Student: The target is a DUF4935 domain-containing protein from Streptomyces calidiresistens.

Target sequence: MRLKDSSADLLRAVGERVGIPWMVAEELVAQRVISYRDAHDSAVAALREVEHHTPWDTSNQLENPDFERIRKYWMKMYGTLAEILPSSPTVMREALFREANVLPPCIKAGKNKTDSRDAVIWLSAVEYAREHPEETIYFISENHRDFTQGNAYPSPMDMDVSDLGDRFEHLTTLAEFVQRFTNPTKANKALS

Starting binder: MIFGANKNRKTGRTLLVSKETLDDAQEAFIERTKEVKRKYPGLSRAQAQDQAFMDLVEIAKAQ

The two are predicted to dock like this:
């Protein structure tokens, strides 16, 4: 079995606390529920086709879909791998304000739009850092459009983090985190 | 939560990952859990999940 590089890097960080904002968890769960619905619909169609070719009565053995049960299952599964960080009503309102006014991290650049969900993710990370002054937050994002040159945040993102100092750090790759804070056995294989 | 080994053990760091990274790891975990259950059908689901996680950590270290 070969892991994708990002999955391998995450697993190499096994001693670290891993979190995701609530909006990320909700997006992942929604994708799983949609996939379940699509698979269920395909299975129903396949059973109807079998019945079409069958000269006797067949029973439909597929239960009606239970979307709330599947949603709860996936929320639990992602919550097993990572801590789900809350997104306060204040974060939600500010994110919508930034989308409406095209303020960073929201952008309007053709297909590369960043919407209020991306702002919720950013602001939730900032809020978490403020509420946990004993921790350093490593925000992993490969999307360079959220940051100019990776050296400075655009306004108002610069003010979002201005009071956090070194306790909030953006990294563009998970590999950078692993290299700094862990000792992966095989990460240095190509250098030897 | 699996990462952090135990919620009571703190490094002082919290790593916020992309949805794609977490989803890829979730897929690997599901796939490995199925393989563990196939190889060791007597394990409970919880036992198979624990073994799958340990297996994935070792795979990542070796890779």
């Amino acid at each position: 079995m070969r892991l994708k590089d990002s999955s391998a890097d995450l697993l190499r960080a096994v001693g670290e606390r891993v979190g995701i904002p609530w909006m990320v968890a909700e997006e992942l769960v929604a994708q799983r529920v949609i996939s379940y619905r699509d698979a269920h619909d395909s299975a129903v169609a396949a059973l109807r086709e079998v019945e079409h070719h069958t000269p006797w009565d067949t029973s439909n053995q597929l239960e009606n879909p239970d979307f709330e049960r599947i949603r709860k299952y996936w929320m639990k599964m992602y919550g097993t791998l990572a801590e789900i960080l809350p997104s306060s009503p204040t974060v939600m309102r500010e994110a919508l304000f930034r989308e409406a006014n095209v303020l960073p991290p929201c952008i309007k650049a053709g297909k590369n739009k960043t919407d209020s969900r991306d702002a919720v993710i950013w602001l939730s990370a900032v809020e978490y850092a403020r509420e946990h002054p004993e921790e350093t937050i490593y925000f992993i994002s490969e999307n360079h459009r959220d940051f100019t040159q990776g050296n400075a945040y655009p306004s108002p993102m610069d003010m979002d983090v201005s009071d956090l100092g070194d306790r909030f750090e953006h990294l563009t790759t998970l590999a950078e985190f692993v290299q700094r804070f862990t000792n992966p056995t095989k990460a240095n294989k190509a250098l030897s | 939560m699996i990462f952090g080994a135990n919620k009571n053990r703190k490094t002082g760091r919290t790593l916020l990952v992309s949805k794609e990274t977490l989803d890829d790891a979730q897929e690997a975990f599901i796939e490995r859990t199925k393989e563990v259950k196939r190889k060791y059908p007597g394990l409970s689901r919880a036992q198979a999940q624990d073994q799958a996680f340990m297996d994935l950590v070792e795979i990542a270290k070796a890779q």

Tutor: The structures and effects that follow are all predicted by a model, with no experimental testing.

Student: What do K19R and L22K do in the binder's first helix?

Tutor: They are predicted to be very damaging. K19 forms a salt bridge with target E27, and L22 nestles against target I20, Y78, L81 and A82. The mutant has no reliable pose, but a charged lysine plausibly suits that hydrophobic patch poorly. The starting design remains the running best.

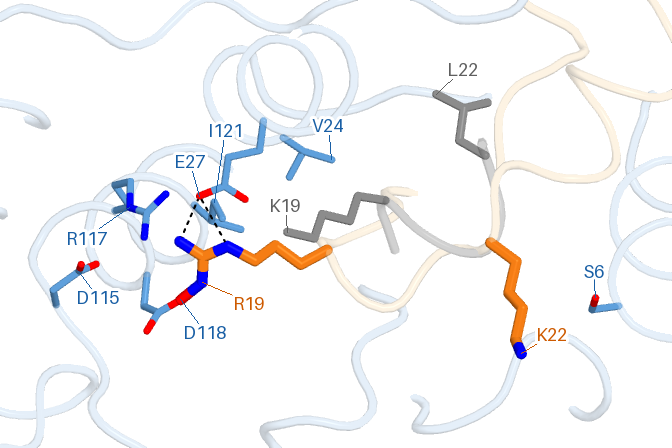
K19R and L22K near target V24, E27 and D118, with old side chains gray, new ones orange and target residues blue. Here and below, any dashes link polar atoms that lie close in one sampled model; the text goes by what most predictions agree on, which may be fewer bonds.

Student: What about M1Y with L15Y?

Tutor: A large predicted loss, again without a trustworthy pose. Binder M1 only grazes the target, whereas L15 sits in a strand that pairs with the target's backbone and rests against target I140, L174 and F177. Tyrosine may fit badly there, though M1Y could contribute.

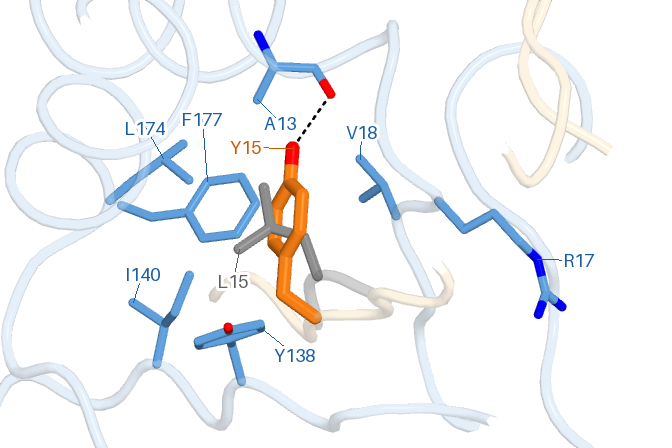
L15Y among target V18, I140, L174 and F177.

Student: And R13K with L16D, both in that strand?

Tutor: These are expected to reduce affinity sharply. R13 has a salt bridge to target E16, and L16 lies against target L85, A125, I137 and F139. The mutant cannot be placed with confidence; burying aspartate among those nonpolar groups is a likely cost.

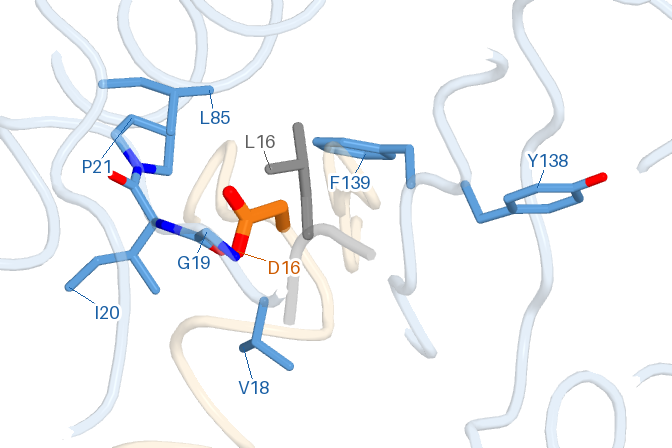
L16D near target G19, L85 and F139, with the mutant laid onto the earlier design's pose.

Student: How do A25L and Q26M fare?

Tutor: They are predicted to boost binding, and this mutant becomes the running best. L25 keeps alanine's backbone hydrogen bond to target S7 and also reaches target L10, L11 and L81. M26 meets the same target residues as glutamine, W74, M77, Y78 and L81, with a less polar side chain. Better hydrophobic packing probably helps, though the credit cannot be divided.

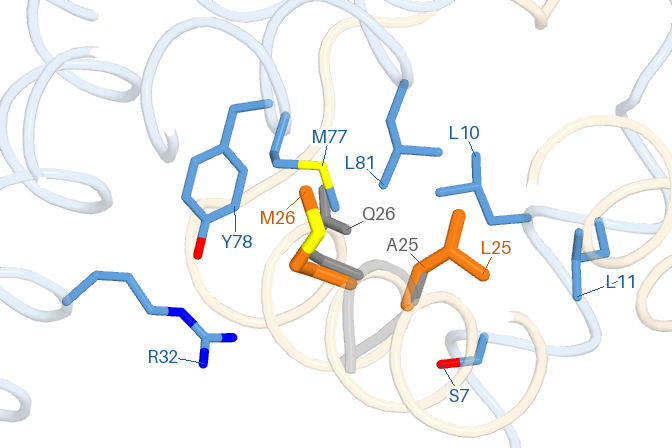
A25L and Q26M beside target L10, L11, M77, Y78 and L81.

Student: Suppose that helix then takes T21H and L25W?

Tutor: The pair is predicted to diminish binding greatly. H21 adds a hydrogen bond to target E142, and W25 retains leucine's hydrophobic partners. However, the bond to target S7 disappears, as do binder G4's backbone bonds to target V14 and E16. The larger rings may push the binder out of position.

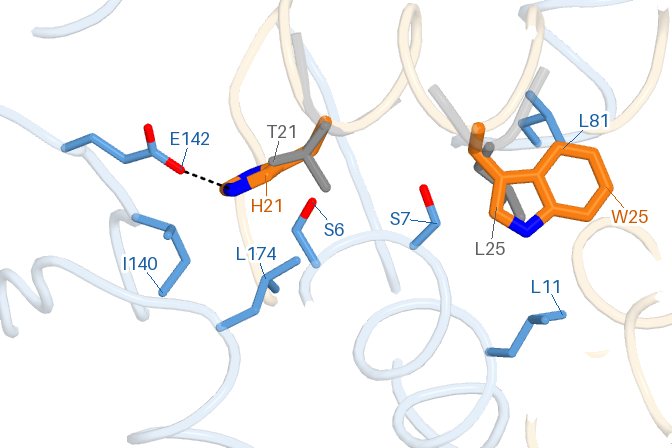
T21H and L25W near target S7, L11, L81 and E142.

Student: What follows from F3E and I30K?

Tutor: A predicted loss. F3, in the binder's opening loop, packs against target L10, L11, V14 and V18; glutamate makes no lasting contact, and neighboring G4 loses its backbone bonds. K30 still touches target W74 but brings positive charge near target R32. Either mutation could hurt.

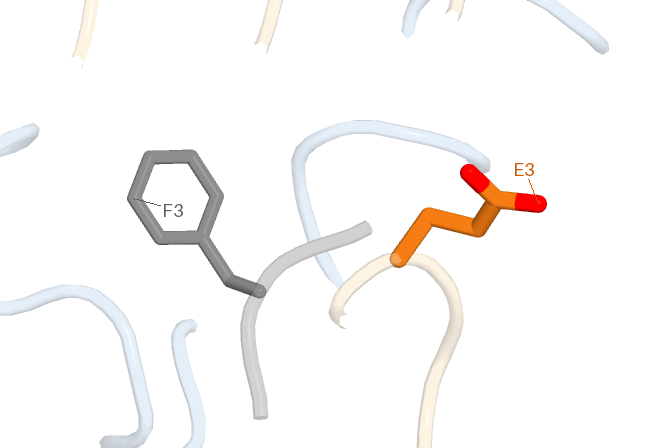
F3E, with the old binder laid onto the new pose and no target residue close enough to draw.

Student: And I2L with R32Q?

Tutor: These are expected to enhance affinity, so both join A25L and Q26M in the running best. L2 rests on target T80, as isoleucine does, and restores a backbone hydrogen bond to it seen in the starting design. Binder Q32 largely gives up arginine's contact with target M1. The restored bond may help, but the contacts explain the gain only weakly.

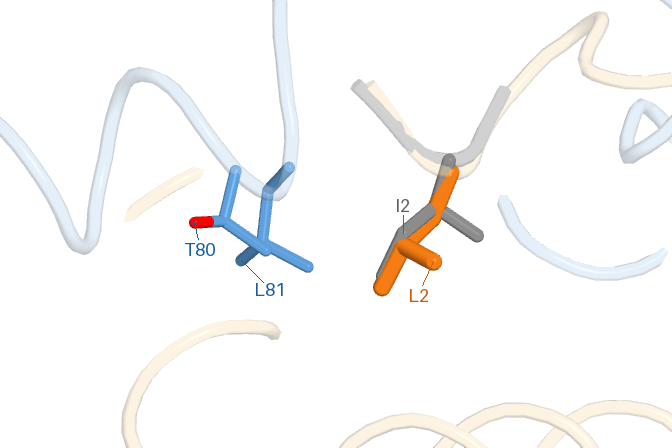
I2L beside target T80 and L81.

Student: What happens with two tyrosines, R13Y and A28Y?

Tutor: They are predicted to be severely damaging. Y13 hydrogen-bonds to target E16, but arginine's salt bridge is gone, along with its backbone bond to target E135 and its contact with target F181. Y28, in the first helix, adds packing against target M1, R2 and L3, evidently without rescuing the mutant.

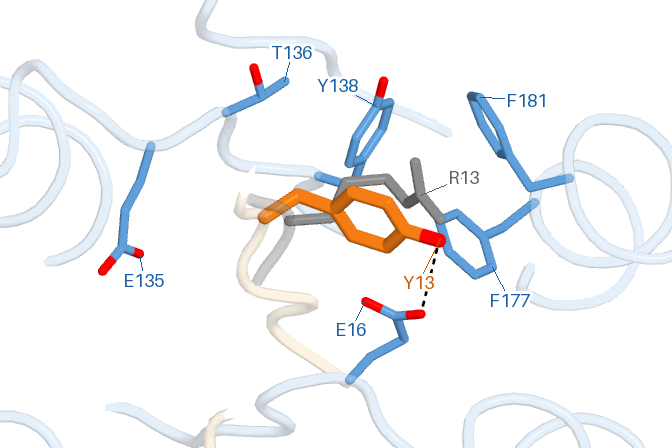
R13Y among target E16, Y138, F177 and F181.

Student: How about L22Y and A28K?

Tutor: This combination is predicted to be tolerated, leaving the running best unchanged. Y22 keeps leucine's hydrophobic neighbors and hydrogen-bonds to the backbone of target Y78 and A82, while K28 leans on target M1 and L3. Binder V17 loses a backbone bond to target G19, so gains and losses may cancel.

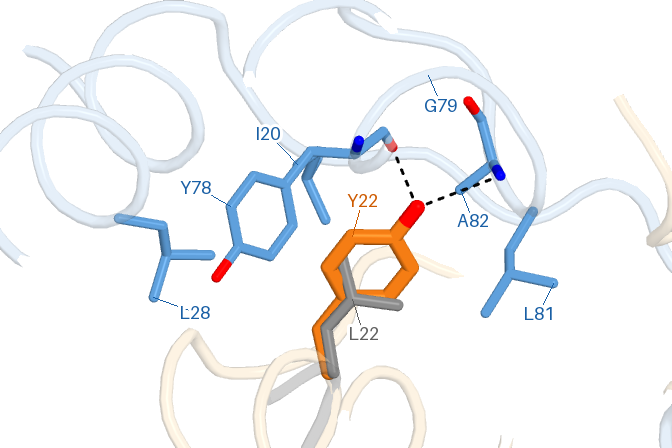
L22Y against target I20, Y78, L81 and A82.

Student: What do E27R and I30S do?

Tutor: Predicted binding hardly changes, and neither is kept. R27 replaces a salt bridge to target R32 with two positive charges close together, while the small S30 still touches target W74. That bridge appears dispensable, although new backbone bonds from binder L2 and F3 to target L81 may compensate.

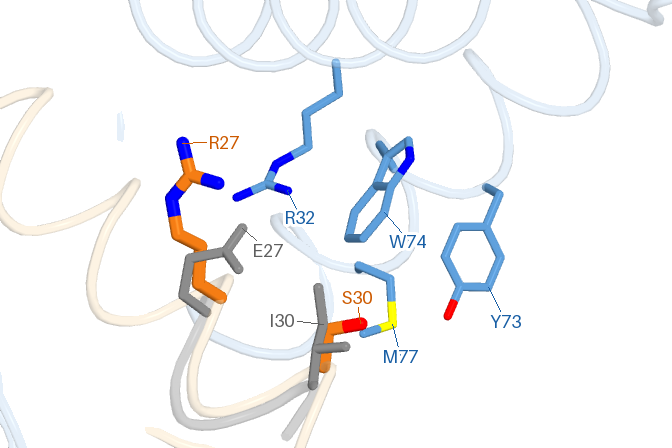
E27R and I30S near target R32 and W74.

Student: Back in the strand, what about L15H and L16Y?

Tutor: They are expected to reduce affinity. Both preserve their backbone pairing, and H15 even adds a hydrogen bond to the backbone of target R17. Y16 reaches target P21 and I121 but leaves F139, and binder L2 loses its bond to target T80. Perhaps rings fit this stretch less well than leucines.

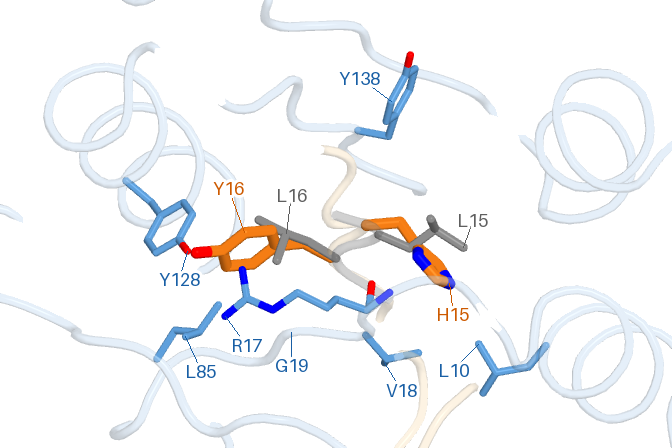
L15H and L16Y near target R17, V18, L85 and Y138.

Student: And L16M with T21V?

Tutor: Both together are predicted to be tolerated, without displacing the running best. M16 holds the strand pairing and most of leucine's packing, exchanging target F139 for Y128. V21 settles against target S6, L10 and L174, which threonine only brushes. Compared with aspartate and tyrosine, methionine suggests that position 16 prefers a flexible, nonpolar chain.

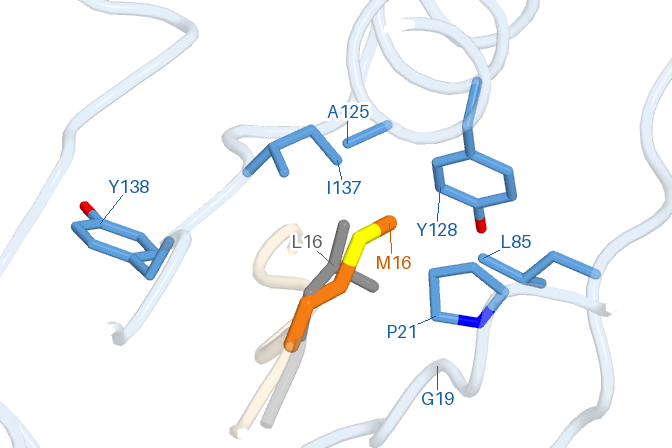
L16M among target L85, A125, Y128 and I137.

Student: What if L22Y comes with F29W?

Tutor: Affinity is expected to stay about level, so the running best stands. Y22 repeats its bonds to the target backbone. W29, further along the helix, keeps phenylalanine's contacts with target M77 and L81 and adds T80. Both sites seem to have room for a larger side chain without rewarding it.

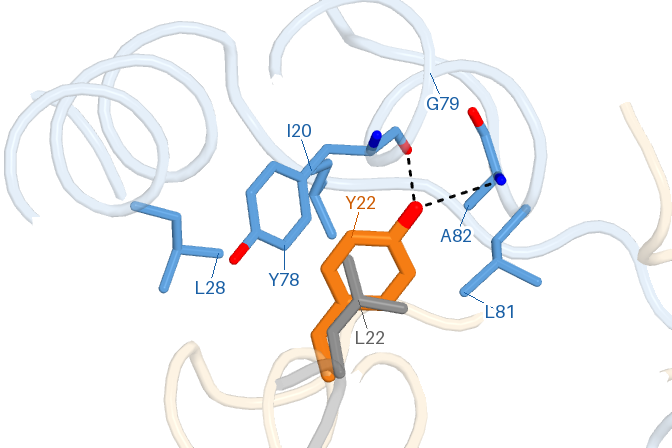
L22Y beside target I20, Y78, L81 and A82.

Student: How do T14N and D23Y turn out?

Tutor: They bring no clear predicted gain or loss and are not carried forward. N14 maintains backbone bonds to target T136 and Y138, while its side-chain hydrogen bond goes to target Y128 instead of E135. Y23 trades a salt bridge with target R32 and a hydrogen bond to Y78 for wider packing on target L28, Q31 and R32, which may offset them.

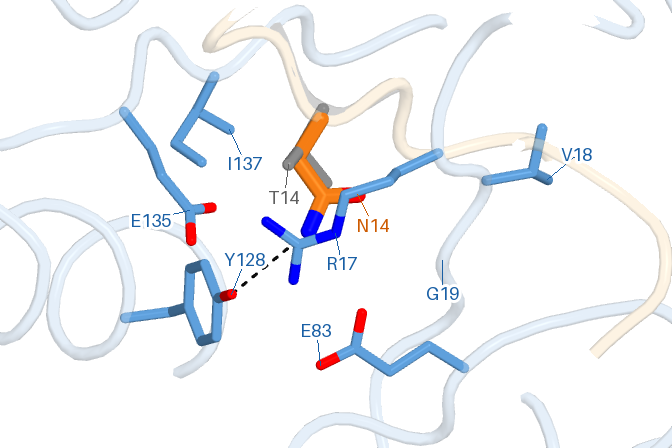
T14N near target R17, Y128, E135 and I137.

Student: What about R13K with I30E?

Tutor: These are predicted to diminish binding. K13 still lies against target Y138, F177 and F181, but the salt bridge to target E16 is lost, as is binder T11's hydrogen bond to it. E30 keeps target W74 and gains a hydrogen bond to Y73. Every mutant replacing R13 fares worse, suggesting that arginine's reach and branched tip matter, though each carries a second mutation.

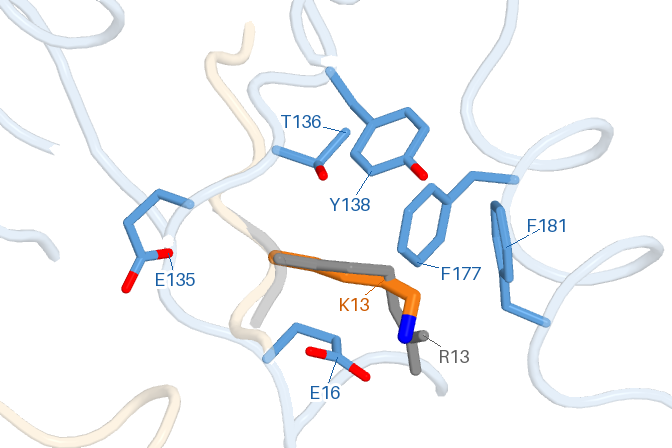
R13K near target E16, Y138, F177 and F181.

Student: And L2I with L25A?

Tutor: A large predicted loss comes with these two reversions. I2 still touches target T80 but lacks the backbone bond, and A25 no longer reaches target L10, L11 or L81. Since M26 and Q32 remain, at least one of the two leucines appears important.

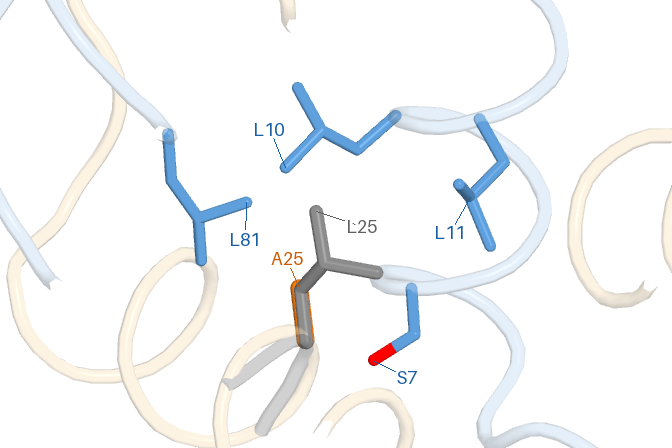
L25A beside target S7, L10, L11 and L81.

Student: Which design is best overall?

Tutor: The one carrying I2L, A25L, Q26M and R32Q. It is predicted to bind far better than the starting design, with a confidently modelled interface.

Its sequence: MLFGANKNRKTGRTLLVSKETLDDLMEAFIEQTKEVKRKYPGLSRAQAQDQAFMDLVEIAKAQ

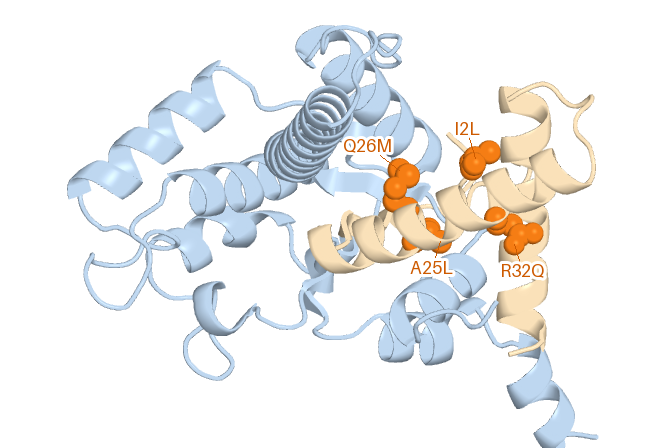
The final complex, with the target pale blue, the binder pale orange and side chains that differ from the start as orange spheres.

Student: So what does this target want from a binder?

Tutor: The predictions favor a strand paired with the target's backbone at R17 to G19 and T136 to I140. On that binder strand, they favor arginine at 13 for target E16, leucine at 15, and leucine or methionine at 16.

They also favor hydrophobic cover for target L10, L11, V14 and the W74 to L81 face. In the binder, that means leucine at 2 and 25, phenylalanine at 3, leucine or tyrosine at 22, and methionine at 26. Binder positions 14, 23, 27 and 29 look more permissive.

The mutations to avoid, with the caveat that all come in pairs, are charges at binder positions 3, 16, 22 and 30, rings at 15 and 16, replacement of R13, and either alanine or tryptophan at 25.